# Changing a minibinder against the Chloracidobacterium anti-sigma factor antagonist

The target is the anti-sigma factor antagonist from Chloracidobacterium.

Target sequence: MTITERTKDGIAILELQGSILLGNGDTLLREHVSRLLAQGSRGVVFNLAGVPYVDSSGLGEIVRAMTSIKRAGGRLKLASPSRRLVDILNITKLSSILETYDTEEAAVASFQAAS

Starting binder sequence: SSLRIERVSKDERIVTFRARDERGRTHILKFTIRREGGDIYTVVLYYILYNEKGELLIDSEREVKLKRKEIERYVKRNIHIHAGVPEEDVPSLQ

This is the structural model for those sequences.
């Protein structure tokens, strides 16, 4: 898995490429979320357009990231999740705590209360 | 680990830090430090992480505005945050 980071309107955007599975992907995401929080980022978007598959361990890492960011006073939002991931979030009832958006632009815009 | 400082012009310099961690990963931080006017500088931090085989893991870019006296602490702090090197072990920005 490869992580590309950008900033837009004060929001940290992580473009994830590849699979979120056990191994290097799990550790890498956790470490980088820790870096974001240490740098003072609080609004975070995971752009999942490049992530075709998420297994149960990868879902666990997304929830861990959400929990860590929320504890720091921030918010995690997901953009462009695969149809399979959306289905998994609904089945596991995580859709109520993990906000998803069709596009990165929509996710970033949602941090403004006016829309 | 190594620290390199390059002066591009009277108003711009580049600070590059490189280190390997215990897992054989390569951490590269590049700070582009440009004077905007007065005591305000734009600092762009590029962070790149390669695994032990030279494959890209992380490609990150962040920008901040800093006063001159804040720059050295910002550089040392981000080297610590990203590469794990204690701030006191980072060479001074000459």
């Amino acid at each position: 898995m490869t992580i590309t980071e950008r900033t837009k309107d004060g929001i940290a955007i992580l473009e994830l490429q590849g699979s979120i599975l056990l191994g290097n992907g799990d550790t890498l995401l956790r470490e980088h979320v820790s870096r974001l929080l240490a740098q003072g980022s609080r609004g975070v978007v995971f752009n999942l357009a490049g992530v075709p598959y998420v297994d149960s361990s990868g879902l666990g890492e997304i929830v861990r990231a959400m929990t860590s960011i929320k504890r720091a006073g921030g918010r995690l939002k997901l953009a462009s999740p695969s149809r399979r991931l959306v289905d998994i979030l609904n089945i596991t009832k995580l859709s109520s705590i993990l906000e998803t958006y069709d596009t990165e632009e929509a996710a970033v815009a949602s941090f403004q209360a006016a829309s | 680990s190594s620290l390199r400082i390059e002066r591009v012009s009277k108003d711009e310099r580049i600070v590059t830090f490189r280190a390997r961690d215990e897992r054989g990963r390569t951490h590269i931080l590049k700070f582009t430090i440009r004077r905007e006017g007065g005591d305000i500088y734009t600092v762009v931090l590029y962070y790149i992480l390669y695994n032990e085989k030279g494959e890209l893991l992380i490609d990150s870019e962040r920008e901040v505005k800093l006063k001159r006296k804040e720059i050295e602490r910002y550089v040392k702090r981000n080297i610590h945050i990203h590469a794990g090197v204690p701030e006191e072990d980072v060479p001074s920005l000459q």

All structures and binding outcomes here are computed predictions for each variant, not measurements.

## 1. Arg62 to Gln

Changing binder Arg62 to Gln is predicted to weaken binding greatly. This strand 5 arginine forms a salt bridge with target Glu5, hydrogen bonds to target Ser41 and rests against target Gln39. Shorter, neutral glutamine cannot keep the charge pair, which may explain why the variant has no reliable placement on the target.

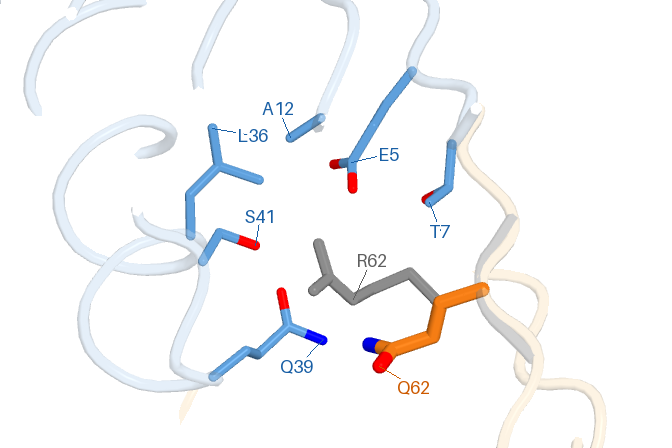
Arg62 to Gln overlaid on the parent pose, with the old side chain gray, the new one orange and target residues, including Glu5, Gln39 and Ser41, blue. In every panel, a dashed line is a polar contact in that particular model; only those that persist from model to model count as bonds in the text.

## 2. Arg23 to Asp and Ser60 to Arg

Together, binder Arg23 to Asp and Ser60 to Arg are predicted to be very damaging. In the parent, loop residue Arg23 pairs with target Glu31, and Ser60 on strand 5 hydrogen bonds to target Glu5. Aspartate could repel Glu31 and arginine could crowd the interface, but the variant's pose is too uncertain to tell.

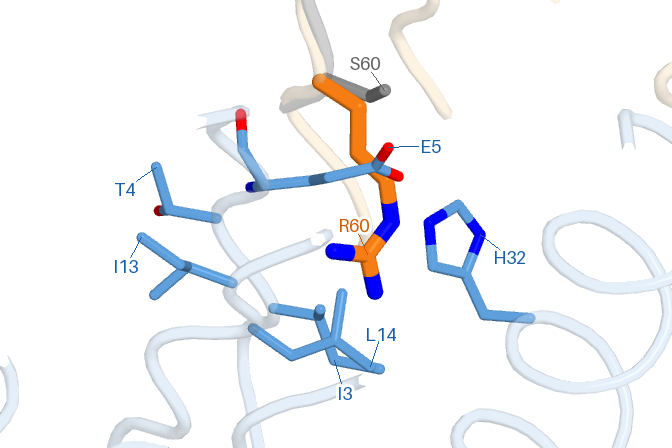
Ser60 to Arg overlaid on the parent pose, near target Ile3, Glu5 and His32.

## 3. Leu57 to Gln

With Leu57 changed to Gln, the binder is predicted to bind much more weakly. Leu57, on strand 5, pairs its backbone with target Ile3 and lays its side chain against target Leu28. No dependable pose emerges with glutamine, plausibly because a polar amide suits that hydrophobic neighbor poorly. The starting design remains the parent sequence.

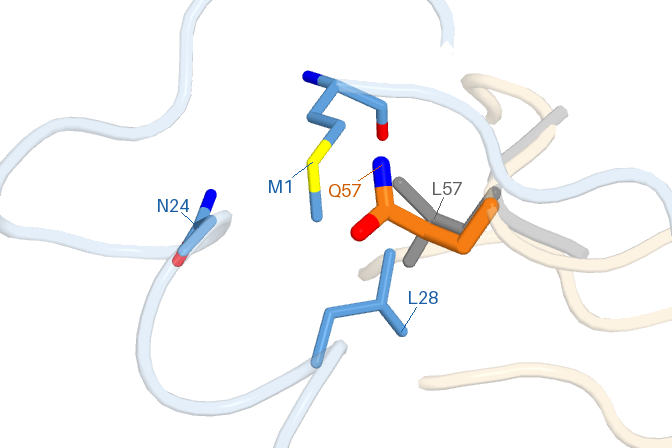
Leu57 to Gln overlaid on the parent pose, beside target Met1, Asn24 and Leu28.

## 4. Ile40 to Thr and Glu61 to Lys

The binder changes Ile40 to Thr and Glu61 to Lys are predicted to strengthen binding. Position 40, on strand 4, has no lasting target contact before or after. On strand 5, Glu61 makes a backbone hydrogen bond with target Glu5, whereas Lys61 only brushes target Glu5 and Thr7.

These contacts do not explain the gain. A more favorable charge near Glu5 might, though neither change is tested alone. Both enter the parent sequence.

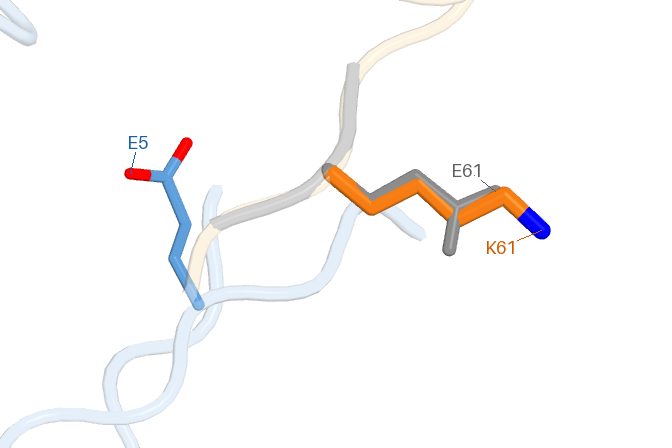
Glu61 to Lys beside target Glu5.

## 5. Arg62 to Gln

In the updated parent sequence, Arg62 to Gln is again predicted to diminish binding sharply. Here arginine forms its salt bridge with target Glu5 and hydrogen bonds to target Gln39 and Ser41. The variant cannot be placed with confidence, suggesting that neighboring binder Lys61 is no substitute for this charge.

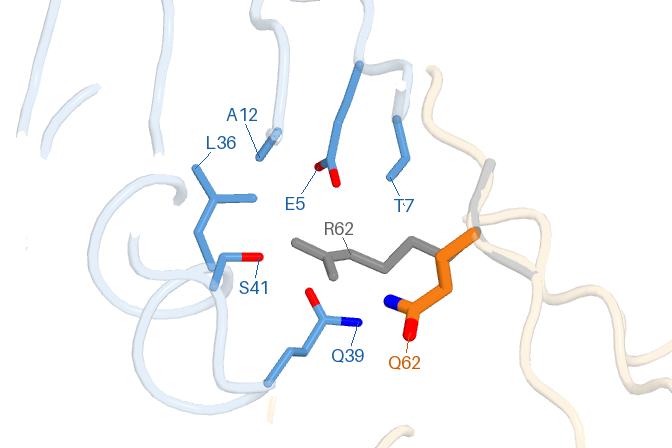
Arg62 to Gln overlaid on the parent pose, among target Glu5, Gln39 and Ser41.

## 6. Asp59 to Arg

Changing binder Asp59 to Arg is predicted to boost binding. Either residue joins strand 5 to target Ile3 and Glu5 through backbone hydrogen bonds, and binder Ser60 loses its hydrogen bond to Glu5. With no new contact at position 59, the benefit may come from removing negative charge near that acidic target residue. Arg59 joins Thr40 and Lys61 in the parent sequence.

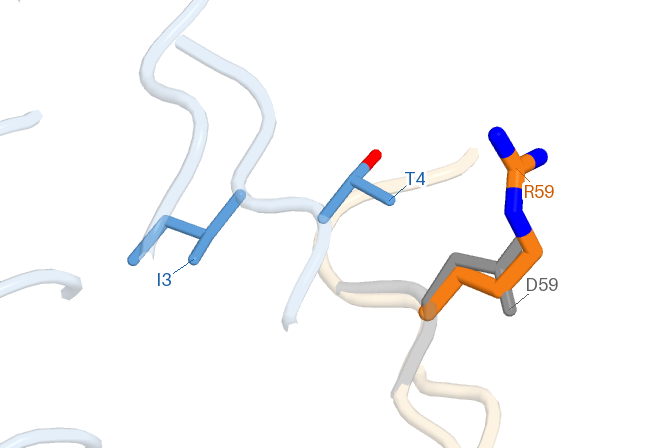
Asp59 to Arg alongside target Ile3 and Thr4.

## 7. Lys61 to Ile

The variant changing binder Lys61 to Ile is predicted to bind more weakly. Both residues merely graze target Glu5 and Thr7, and binder Ser60 even regains its hydrogen bond to Glu5. Lysine may help through longer-range attraction or by better suiting an exposed position, and it is retained.

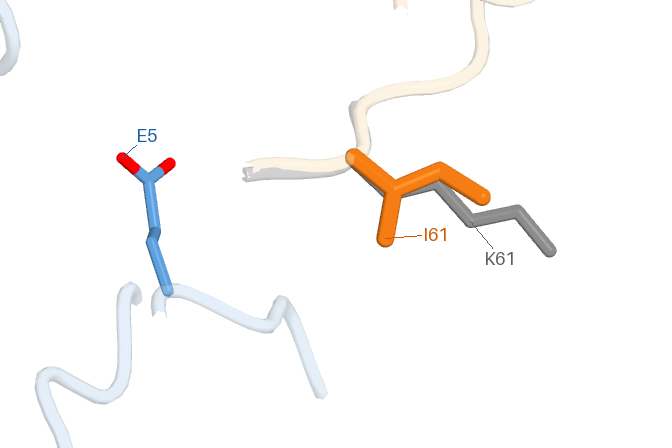
Lys61 to Ile next to target Glu5.

## 8. Leu49 to Asn

Leu49 to Asn, on binder strand 4, is predicted to be highly damaging. Both side chains make only glancing contact with target Leu28, but binder Tyr47 stops resting against target Arg35, and binder Arg25 no longer sits near that like charge. Leucine may support the surrounding side chains in a way polar asparagine cannot.

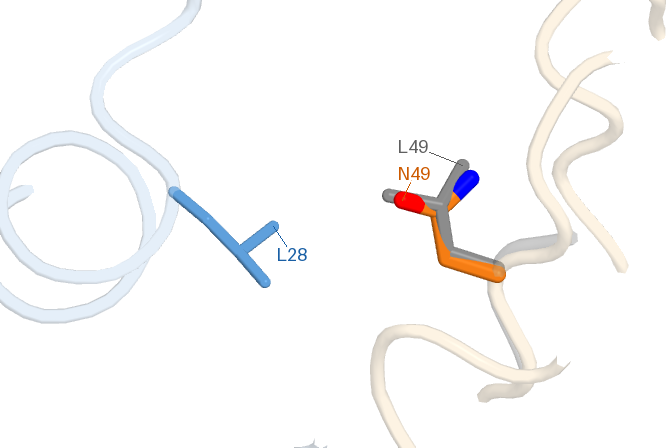
Leu49 to Asn near target Leu28.

## 9. Arg62 to Met

Changing binder Arg62 to Met is predicted to weaken binding severely. Methionine still lies against target Gln39, but the salt bridge to target Glu5 and hydrogen bond to target Ser41 disappear. The pose shifts, and binder Tyr47 loses its packing with target Arg35. Length without arginine's charged tip appears insufficient.

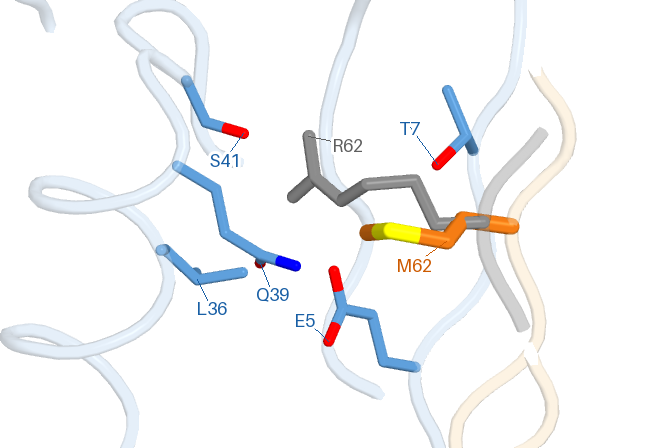
Arg62 to Met among target Glu5, Gln39 and Ser41.

## 10. Arg23 to Asn and Tyr47 to Arg

A binder combining Arg23 to Asn with Tyr47 to Arg is predicted to bind far more weakly. Asn23 gives up the salt bridge to target Glu31, while position 47, on strand 4, trades contact with target Arg35 for a hydrogen bond to target His32.

In the binder helix, His82 gains a hydrogen bond to target Gln39 but loses its backbone bond to Arg35, and Ile81 loses its packing against Arg35. The new bonds evidently do not compensate, though either change could be responsible.

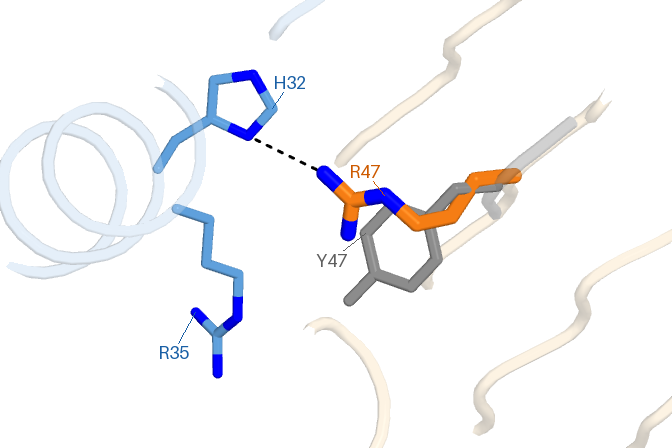
Tyr47 to Arg with target His32 and Arg35.

## 11. Leu57 to Phe and Arg59 to Asp

Pairing binder Leu57 to Phe with Arg59 to Asp is predicted to diminish binding greatly. Both parent residues bond to the backbone of the target strand, and the variant has no trustworthy pose. Aspartate undoes an earlier gain, and bulky phenylalanine may fit poorly beside target Leu28, but their effects cannot be separated.

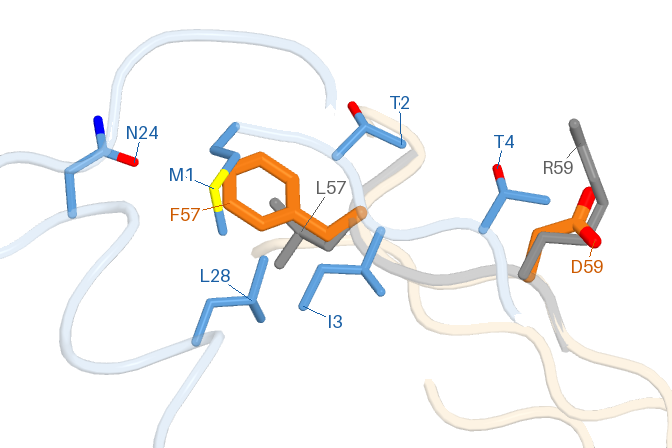
Leu57 to Phe and Arg59 to Asp overlaid on the parent pose, near target Ile3, Thr4 and Leu28.

## 12. His82 to Gln

In the binder helix, His82 to Gln is predicted to be very damaging. Histidine lies against target Arg35 and Gln39. Glutamine keeps the backbone hydrogen bond to Arg35 and adds a hydrogen bond to Gln39, but loses that packing, while binder Tyr47 also loses its hold on Arg35. The flat ring seems worth more than the added bond.

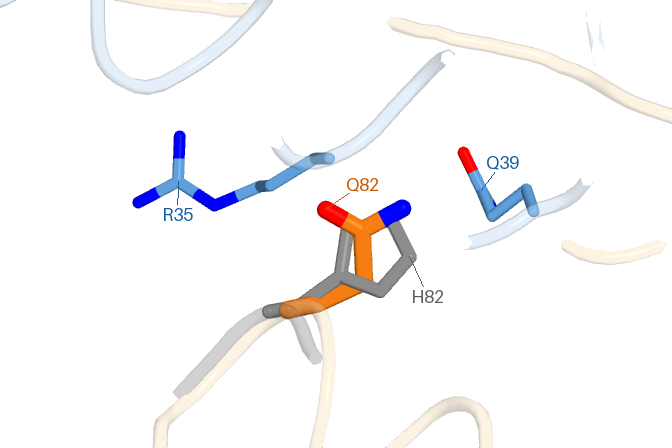
His82 to Gln beside target Arg35 and Gln39.

## 13. Leu56 to Ile and Arg59 to Ser

The binder changes Leu56 to Ile and Arg59 to Ser are predicted to be tolerated, leaving binding about the same. Loop residue Leu56 has close contact and a backbone hydrogen bond with target Thr2, which isoleucine only skims. Ser59 preserves the backbone pairing with target Ile3 and Glu5. Unless the changes offset each other, avoiding an acid at position 59 may matter more than having arginine. Neither change is carried forward.

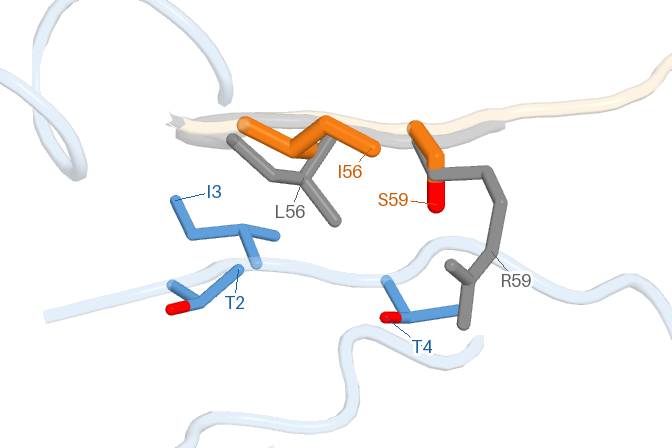
Leu56 to Ile and Arg59 to Ser along target Thr2, Ile3 and Thr4.

## 14. Arg25 to His and Leu57 to Asn

With Arg25 to His and Leu57 to Asn, the binder is predicted to bind much more weakly. On strand 3, His25 avoids arginine's proximity to positive target Arg35 but forfeits the salt bridge with target Glu31. Asn57 keeps the contacts with target Ile3 and Leu28 and adds a hydrogen bond to the target Met1 backbone, while binder Ser60 bonds again to target Glu5. The lost charge pair, the lost hydrophobicity or both probably outweigh these additions.

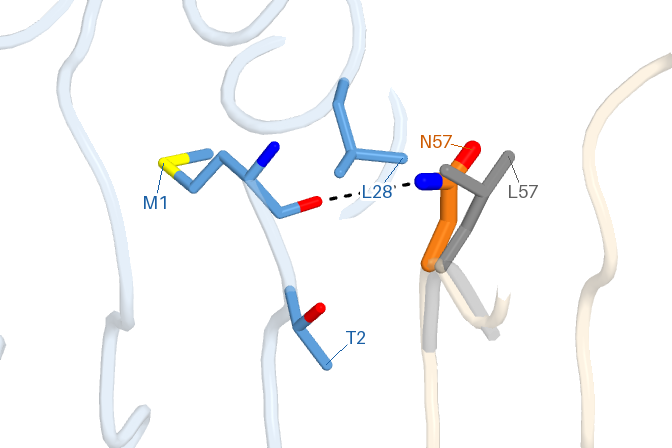
Leu57 to Asn near target Met1, Thr2 and Leu28.

## 15. Ser60 to Arg

On its own, binder Ser60 to Arg is predicted to weaken binding drastically. Serine nestles against target Glu5, and the arginine variant finds no convincing pose. Although the charges are complementary, there may be too little room for a long side chain.

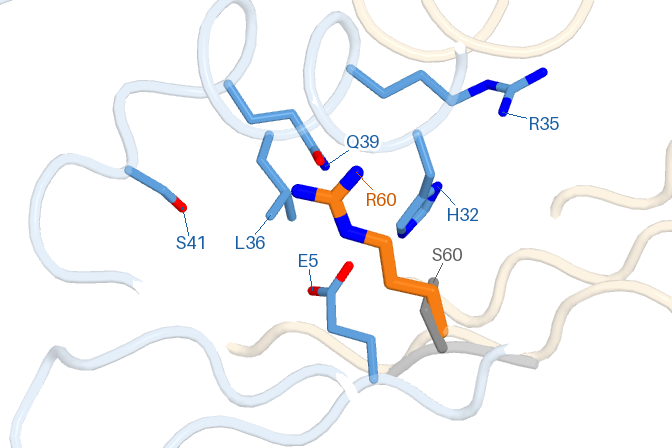
Ser60 to Arg overlaid on the parent pose, among target Glu5, His32, Arg35 and Leu36.

## 16. Arg23 to Asn and Ser60 to Asp

Combining binder Arg23 to Asn with Ser60 to Asp is predicted to be severely damaging. The pose is uncertain, but the parent's contacts suggest possible causes: asparagine cannot form the salt bridge with target Glu31, and aspartate would put a like charge against target Glu5.

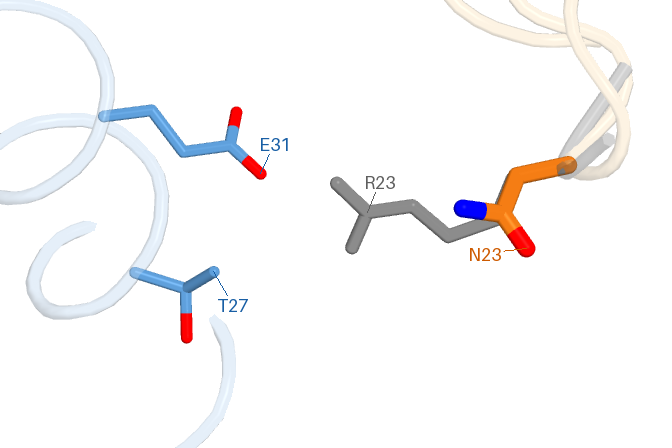
Arg23 to Asn overlaid on the parent pose, near target Thr27 and Glu31.

## 17. Leu57 to Glu

Changing binder Leu57 to Glu is predicted to diminish binding. Backbone pairing with target Ile3 and contact with target Leu28 both persist. The cost probably lies in the chemistry of that contact, since a carboxylate gives up favorable interactions with water when it sits against leucine.

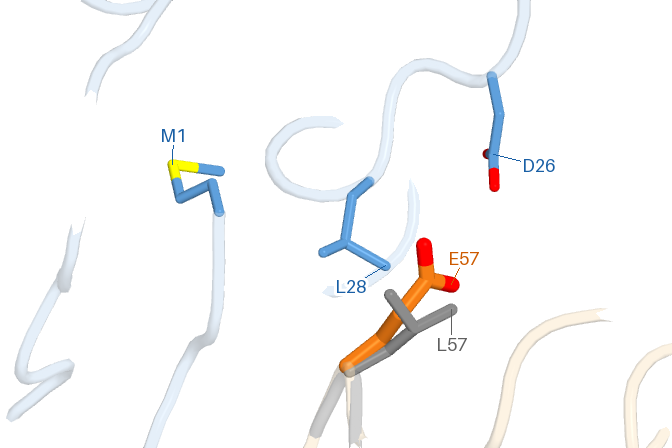
Leu57 to Glu beside target Met1, Asp26 and Leu28.

## 18. Ile81 to Ser

Ile81 to Ser, in the binder helix, is predicted to weaken binding greatly. Isoleucine fits against target Arg35, Ala38 and Gln39, whereas serine scarcely reaches Arg35 and Gln39. Binder His82 also loses its packing with Gln39. Hydrophobic bulk appears to keep the helices seated together.

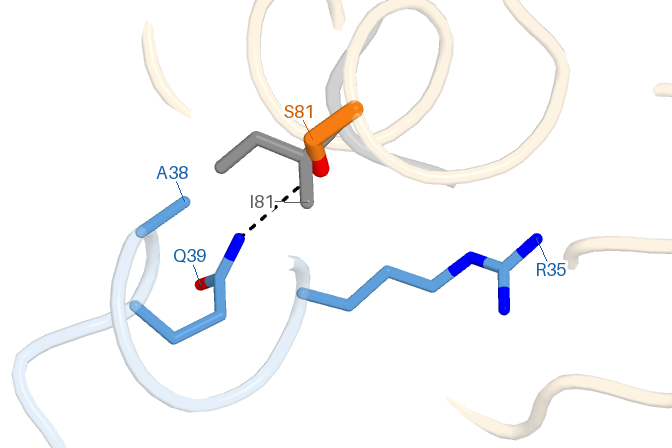
Ile81 to Ser facing target Arg35, Ala38 and Gln39.

## The final design and what the target favors

The best design is variant 6, which carries Ile40 to Thr, Asp59 to Arg and Glu61 to Lys. It is predicted to bind far more tightly than the starting binder, with a confidently modelled interface.

Final binder sequence: SSLRIERVSKDERIVTFRARDERGRTHILKFTIRREGGDTYTVVLYYILYNEKGELLIRSKREVKLKRKEIERYVKRNIHIHAGVPEEDVPSLQ

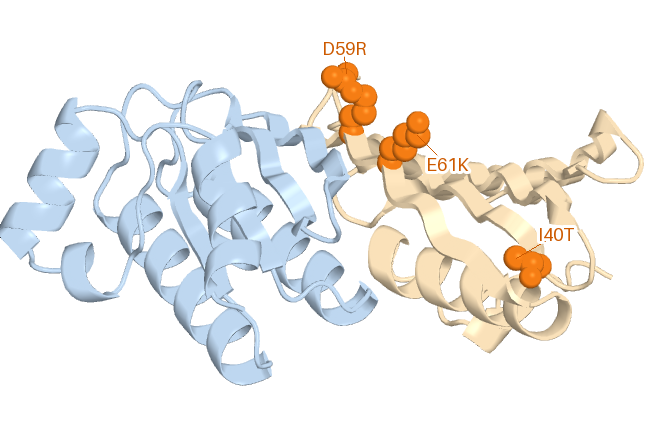
The final complex, with the target pale blue, the binder pale orange and side chains that differ from the start as orange spheres.

The predictions favor a binder strand whose backbone pairs with target Ile3 and Glu5. Along it, they prefer leucine at 57 against target Leu28, a small neutral residue at 60, and arginine at 62 reaching target Glu5, Gln39 and Ser41. Binder positions 59 and 61 offer room for tuning, apparently favoring a nonacidic residue and a positive one, respectively.

Against the target helix, the predictions favor binder Arg23 and Arg25 paired with target Glu31, and binder Tyr47 against target Arg35, although these are changed only in combinations. Single changes support hydrophobic bulk at binder Leu49 and Ile81 and the ring of His82.

The changes to avoid, by these predictions, are those that remove salt bridges, crowd position 60 or make hydrophobic positions polar. An added hydrogen bond is not expected to repay the loss of close packing or a charge pair.